The target is 4'-phosphopantetheinyl transferase from Acinetobacter.

Target sequence: MIHLHIQPLDHIVGEAPAMKRRRLDEAQRAQLRSYQRRLIAQVTGKAVEQLQIEANEFGKPILKCPNTFQFNQSHSQHSYAMAISDEIAQIGVDVEDLQRQVRFEALAAHAFHPEEMHTWQALNYDRQFWFKVWTIKEAVLKAHGMGIRLSLNTLNTHAHPTWDFGMVEHELLGSFYYQNIITAHTMLTVAYPSTHLLQDIHWF

Starting minibinder sequence: MAKKKTIDEARKLFLKFMKNEAFMKKSVKLIEKEGEDEVLEHVVFMSGVDPKDLKKAKKLFRKNFRRYVKKYKKRKRR

Co-folded model of the target and the binder:
């Protein structure tokens, strides 16, 4: 089972003016760190002060206490997401705001596999599909967690136009399941090694 | 880079999908929305079969697919 959380960033660190948010100040970053620890405490049953989180050699945060759980988090300009599991050690999550302005074609020219590009073209360059492909690749790389270098256009997600899950295989990474969730404002993807069974999602 | 599977190799992975509870839950829900034929086609695609063999594999796996779907639905009604 994977416990999954998503929240607007404003609900955590307070609302910015209607102007574009550029950076969190130190007080807001502290609020986010406190929120993160409360979420982990909620799922693991540990007191906040008992939690020990350390980065691995590639910068991925790893839960050292309790060591029976692992987690991954992602945030965008407007959204925060966390995935936690006591079964999946290599877990990755990525979130993107669906209203984010992106150089869709320029990034796809370097990042999309030819099959992904063909599907995207057949969908009349649908932006939700673009974010689906993008978040799958990011979540898989984060689940792998070893800082591997590869050309993203060699990573074929086999993303389906309408399905919200799938499997990707790459010689350098191995094989991963992924699951996509579209909310009103986000594309959210969780990924983990296919050595596990496909997981149920529990919202918290 | 991806290695394409023969029909026999793809059948093994297909059977793993049919025995996975979360996969069957998602598949049955999608069948209600998109129809059995569409879902079967994508499941066969996920099995990694050579695209040239996709239609043939779909035909060969259909009876088992229907059986596992029916079995899953019956088990969940208890």
């Amino acid at each position: 089972m994977i416990h999954l959380h998503i929240q607007p960033l404003d609900h955590i660190v307070g609302e910015a003016p209607a102007m574009k948010r550029r950076r969190l100040d130190e007080a807001q970053r502290a609020q986010l760190r406190s929120y993160q620890r409360r979420l982990i405490a909620q799922v693991t049953g540990k007191a906040v002060e008992q939690l020990q989180i350390e980065a691995n050699e590639f910068g991925k945060p790893i839960l050292k206490c309790p060591n029976t759980f692992q987690f991954n988090q992602s945030h965008s300009q407007h959204s925060y997401a966390m995935a936690i599991s006591d079964e999946i050690a290599q877990i990755g999550v990525d979130v993107e705001d669906l209203q984010r302005q992106v150089r869709f074609e320029a990034l796809a020219a370097h990042a999309f596999h030819p099959e992904e590009m063909h599907t995207w073209q057949a969908l009349n360059y649908d932006r939700q599909f673009w974010f689906k492909v993008w978040t799958i690749k990011e979540a898989v790389l984060k689940a792998h967690g070893m800082g591997i270098r590869l050309s993203l256009n060699t990573l074929n997600t086999h993303a389906h136009p309408t399905w919200d899950f799938g499997m990707v295989e790459h010689e350098l990474l191995g094989s991963f399941y992924y699951q996509n969730i579209i909310t009103a404002h986000t594309m959210l993807t969780v990924a983990y090694p296919s050595t596990h069974l496909l997981q149920d999602i529990h919202w918290f | 880079m991806a290695k394409k599977k023969t029909i026999d190799e793809a059948r093994k992975l297909f059977l793993k999908f049919m025995k996975n509870e979360a996969f069957m839950k998602k598949s049955v829900k999608l069948i209600e929305k998109e129809g059995e034929d569409e879902v079967l086609e994508h499941v066969v695609f996920m099995s990694g079969v050579d695209p040239k063999d996709l239609k043939k594999a779909k035909k060969l796996f259909r009876k088992n697919f229907r059986r596992y779907v029916k079995k899953y639905k019956k088990r969940k009604r208890r």

All structures and binding effects described here are computed predictions, not laboratory measurements.

Variant A22->Q + K26->R is predicted to behave as a severely compromised binder relative to the starting design, which remains the incumbent. Both positions lie in binder helix 2. A22 only grazes target L198, Q199 and D200, whereas K26 forms a salt bridge with target D164 and packs against F165 and L198. The variant yields no reliable pose, so its contacts cannot be assigned. Arginine preserves the charge, which suggests a problem of size or shape, but either replacement could be responsible.

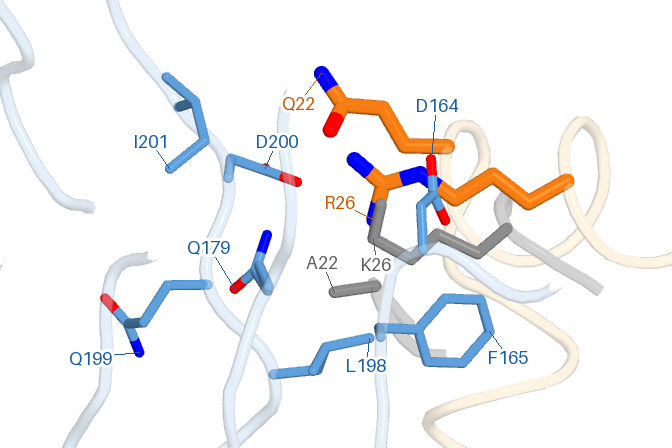
A22->Q + K26->R near target D164, F165 and L198 to D200, with old side chains in gray, new ones in orange and target residues in blue. The close-ups each come from a single predicted structure, whose polar contacts are dashed; the text goes by what most predictions agree on, which may be fewer bonds.

If A2->V + K25->R is introduced into the binder, binding is predicted to improve, and this variant becomes the incumbent. Neither original residue contacts the target persistently. V2, in the N-terminal loop, now packs against target E169 and G174, while R25, in helix 2, forms a salt bridge with target D200. Valine adds nonpolar surface, and the long arginine side chain is well suited to reaching a carboxylate. Either new contact could account for the gain.

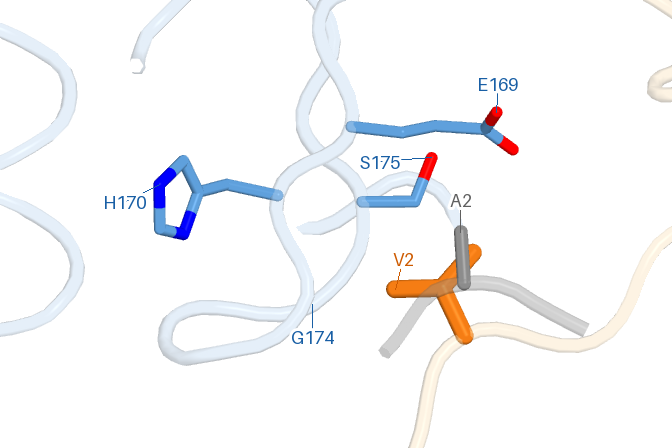
A2->V with target E169, H170, G174 and S175, the old binder superimposed on the new pose.

The V2->A + E34->M variant, set against the incumbent, is predicted to be an equivalent binder and is not retained. Restoring alanine removes the contacts with target E169 and G174. In helix 2, binder E34 hydrogen-bonds to target T162 and W163 and packs against the latter; methionine gives up those bonds but packs against H160, T162 and W163. Either both changes matter little, or the broader packing offsets the losses.

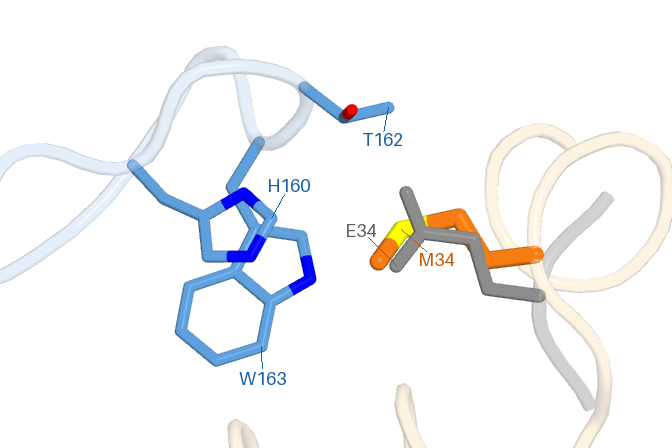
E34->M with target H160, T162 and W163.

V2->Y + F45->R, when placed in the incumbent, shifts predicted binding unfavorably and is discarded. The pose moves, and Y2 packs against and hydrogen-bonds to target H113 instead of lying on E169 and G174. In helix 3, binder F45 packs against target H158 and M167, whereas arginine merely brushes H158. Binder V39, H42 and M46 gain contacts around target H160 and W163, but the salt bridge from binder K4 to target E169 disappears, along with some helix 2 packing. Replacing an aromatic face with a charge plausibly costs affinity, although the bulky tyrosine may also contribute.

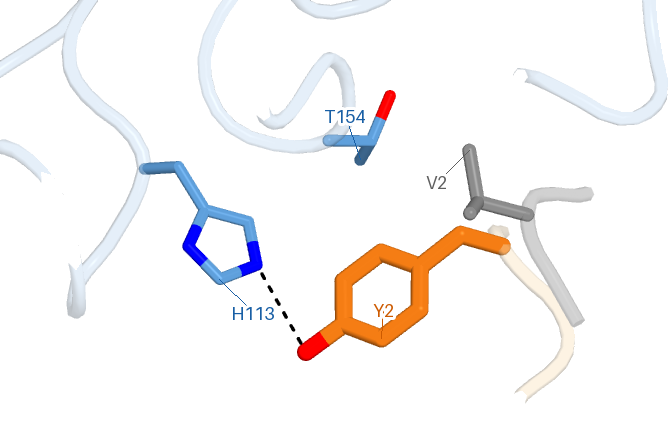
V2->Y with target H113 and T154, the old binder superimposed on the new pose.

Calculations indicate that K16->Y + N20->W strongly disfavors complex formation, so the incumbent stands. Binder K16, in helix 1, lightly touches target L197. N20, in the following loop, packs against L197 and hydrogen-bonds to the backbone of L198. No dependable pose emerges for the variant. Tryptophan is unlikely to reproduce the compact hydrogen bond of asparagine, and two aromatic rings may crowd this target loop, but their effects are not separated.

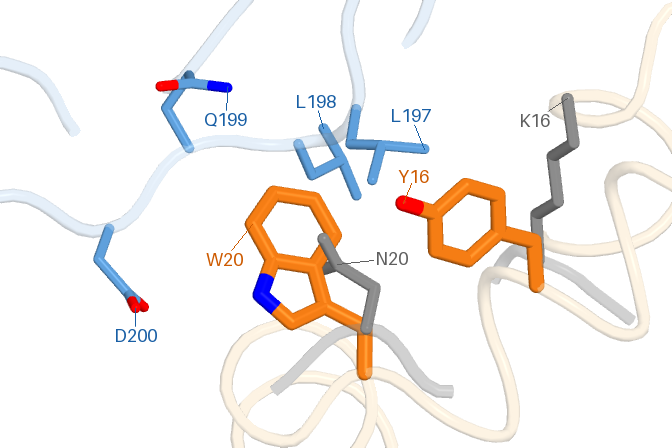
K16->Y + N20->W near target L197, L198, Q199 and D200.

The predicted effect of K26->W + E34->S on affinity is detrimental, and neither replacement is kept. W26 packs against target D164, F165 and Q179, but lacks the lysine's salt bridge with D164 and its contact with L198. S34 still packs against and hydrogen-bonds to target W163 but no longer bonds to T162, while binder E38 gains packing on W163. Because the methionine variant loses both hydrogen bonds at position 34 without a net penalty, the missing salt bridge is the likelier cause, though this is not tested alone.

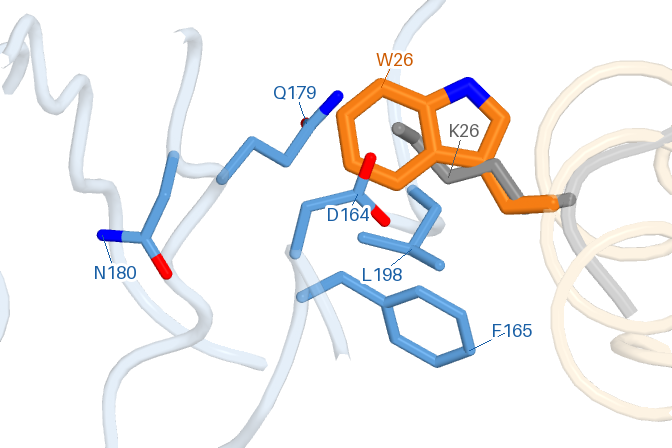
K26->W with target D164, F165, Q179 and L198.

Variant F17->M is predicted to behave as a greatly improved binder and becomes the incumbent. In helix 1, binder F17 packs against target Y177 and L197, whereas methionine makes only glancing contact with them. Meanwhile binder M46, in helix 3, gains a backbone hydrogen bond to Y177. The benefit therefore appears indirect: a slimmer, flexible side chain may let helix 3 settle against the target in a way that the rigid ring hinders.

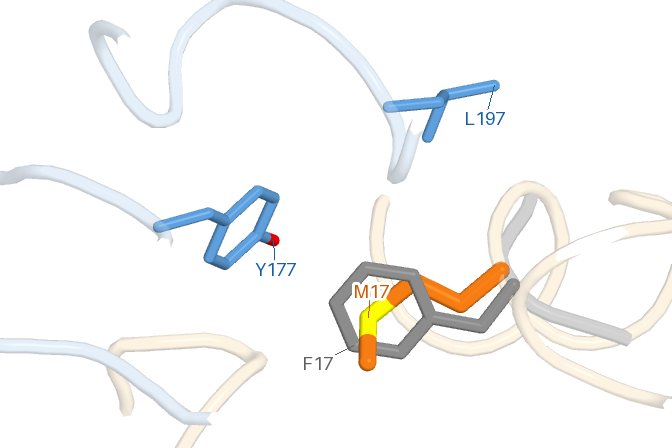
F17->M with target Y177 and L197.

If V39->E is introduced, binding is predicted to weaken sharply, and the incumbent is unchanged. Binder V39, in helix 3, grazes target W163, and glutamate instead grazes F165. Binder E34 exchanges packing on W163 for packing on T162. The N-terminal loop also rearranges: V2 loses target G174, K5 takes over the E169 salt bridge from K4, and M1 gains a backbone hydrogen bond to target E171. A carboxylate beside two aromatic rings probably sheds water without finding a partner, which may explain so large a penalty at a position with so little direct contact.

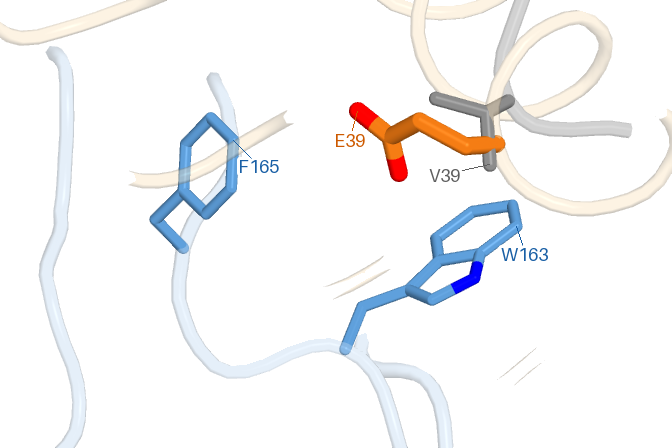
V39->E with target W163 and F165.

The K4->R + L54->R variant, set against the incumbent, is predicted to be a stronger binder and takes its place. In the N-terminal loop, binder K4 forms a salt bridge with target E169, whereas R4 only brushes E169 and E171. In helix 4, binder L54 has no lasting target contact, and R54 just reaches E169. These contacts do not explain the gain. Additional positive charge near the two glutamates may help at longer range, but neither replacement can be credited individually.

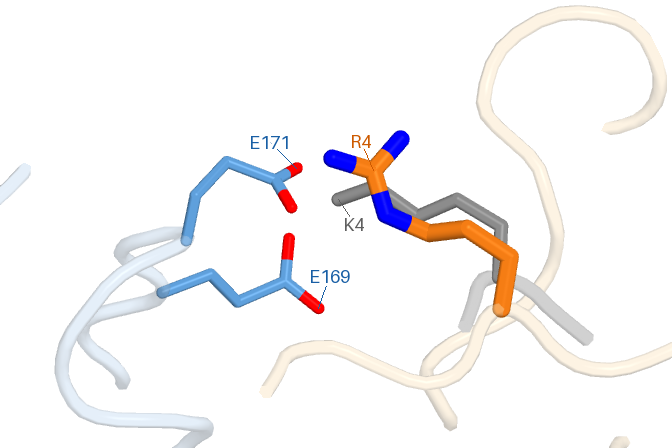
K4->R with target E169 and E171.

H42->Y, when placed in the incumbent, shifts predicted binding unfavorably and is not adopted. Binder H42, in helix 3, packs against target W163 and F165. Tyrosine keeps W163, exchanges F165 for G166 and adds a hydrogen bond to the backbone of M167. However, binder M46, one helical turn away, loses both its packing on G166 and its backbone hydrogen bond to Y177. The longer ring seems to displace its neighbor, costing more than the new bond returns.

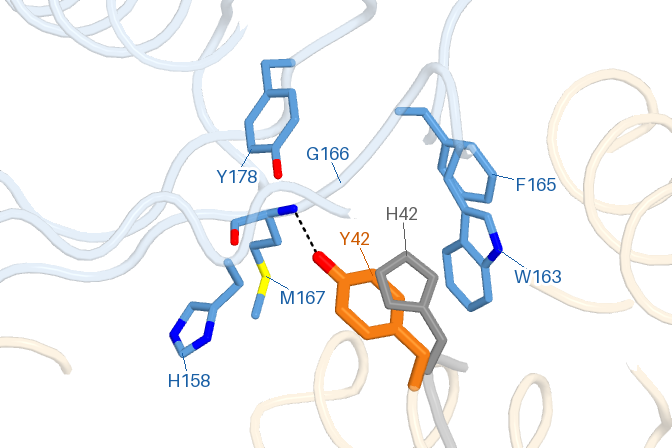
H42->Y with target W163, F165, G166 and M167.

Calculations indicate that A22->V + E34->H is neutral toward complex formation, so the incumbent is kept. Binder A22 packs against target D200, and valine extends this contact to L198 and Q199. H34 retains the hydrogen bond to target T162 and the packing on W163, losing only the bond to W163. Together with the methionine variant, this suggests that position 34 does not require a negative charge.

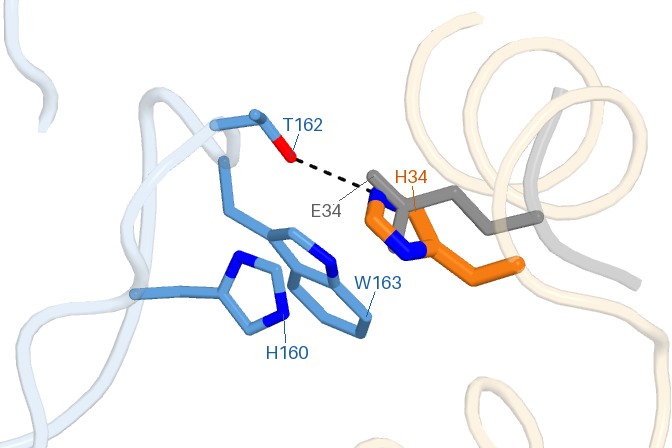
E34->H with target H160, T162 and W163.

The predicted effect of M1->D + M46->L on affinity is detrimental, and the pair is dropped. Binder M1 lightly touches target E171, L173 and G174, and aspartate keeps only the latter two. L46 preserves the methionine's packing on target F165, G166 and Y177 and its backbone hydrogen bond, and adds contact with M167. The contacts offer no clear explanation. Aspartate may be repelled by target E169 and E171, or the branched leucine may fit less comfortably than methionine.

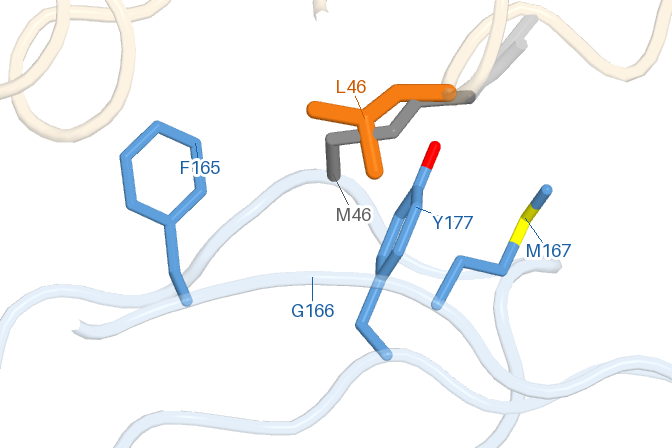
M46->L with target F165, G166, M167 and Y177.

Variant K5->L + H42->Y is predicted to behave as a compromised binder and does not displace the incumbent. Neither lysine nor leucine at loop position 5 holds a contact with the target. Y42 again bonds to the backbone of target M167, while binder M46 loses its contact with G166 and its hydrogen bond to Y177. Binder V39 gains packing on target W163, and K16 loses packing on L197. The resemblance to H42->Y alone points to tyrosine as the main liability.

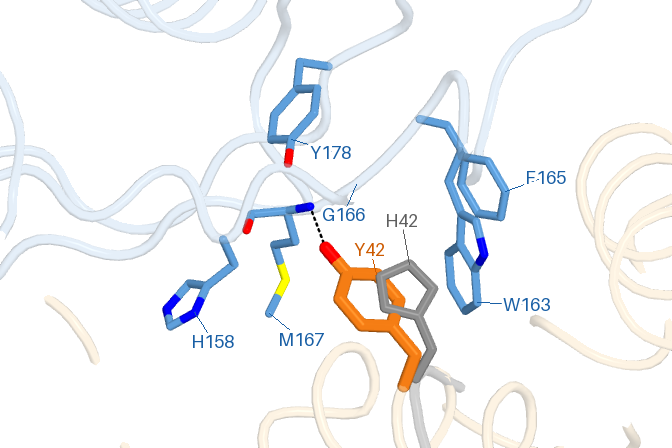
H42->Y, from the variant also carrying K5->L, with target W163, F165, G166 and M167.

If D8->A + H42->Y is introduced, binding is predicted to weaken, and the variant is set aside. Position 8, in binder helix 1, makes no sustained target contact as either aspartate or alanine. Y42 makes the same contacts as before, and binder M46 suffers the same losses at target G166 and Y177. Removing an acidic residue away from the interface evidently does not compensate.

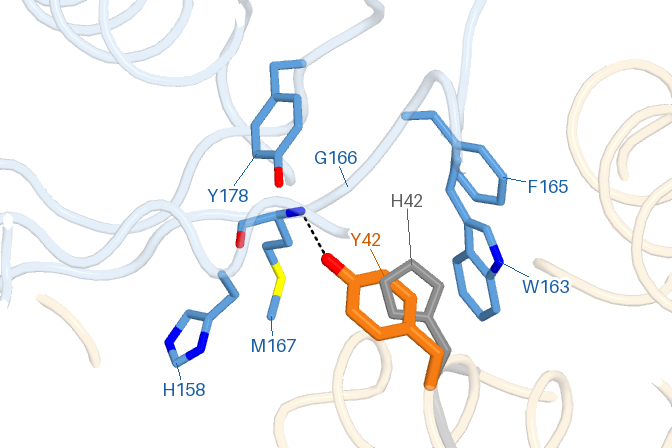
H42->Y, from the variant also carrying D8->A, with target W163, F165, G166 and M167.

The A22->V variant, set against the incumbent, is predicted to be an equivalent binder and is not carried forward. Valine adds target L198 and Q199 to the alanine's contact with D200, but binder K26 loses its packing on L198, so one contact may simply substitute for another. This result also suggests that E34->H is close to neutral in the earlier pair.

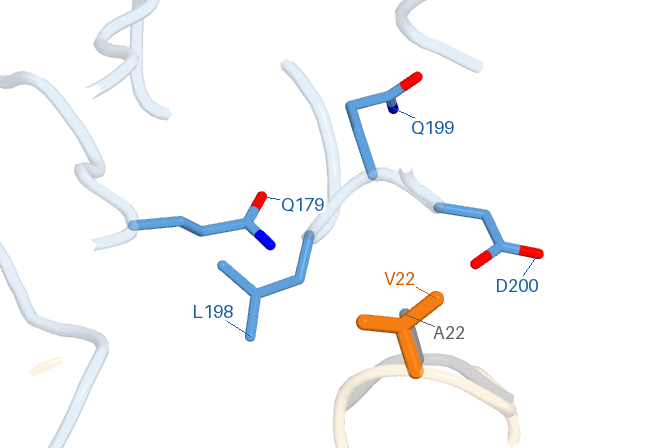
A22->V with target L198, Q199 and D200.

The best design carries A2->V + K4->R + F17->M + K25->R + L54->R. It has a confidently modelled interface and is predicted to bind much more strongly than the starting design.

Final sequence: MVKRKTIDEARKLFLKMMKNEAFMRKSVKLIEKEGEDEVLEHVVFMSGVDPKDRKKAKKLFRKNFRRYVKKYKKRKRR

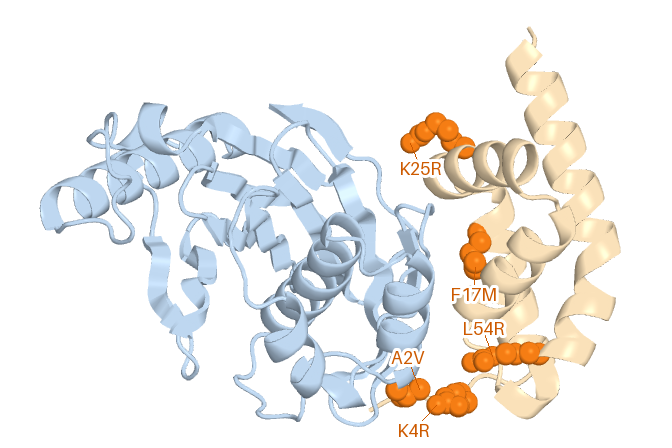
The final complex, with the target in pale blue, the binder in pale orange and side chains that differ from the start as orange spheres.

The predictions favor a binder that covers target W163 and F165 with the nonpolar and ring surfaces of F23, L30 and H42, flanked by F45 on target H158 and M167. Binder M46 packs against target F165, G166 and Y177 and makes a backbone hydrogen bond to Y177. That bond appears with flexible methionine in place of phenylalanine at position 17, the clearest single improvement.

Around this core, the favored design pairs binder K26 and R25 with target D164 and D200, bonds compact N20 to the backbone of target L198, and directs E34 and E38 toward target T162 and H160, respectively. It also places V2, R4 and R54 near target E169. Position 22 accepts alanine or valine, and position 34 appears to accept methionine or histidine.

The predictions argue most directly against glutamate at binder position 39 and tyrosine at 42. On evidence from paired replacements only, they also discourage aromatic residues at 2, 16, 20 and 26, arginine at 26 or 45, glutamine at 22, and M1->D + M46->L. Side chains that leave room for their neighbors' contacts appear to suit this target better than added bulk.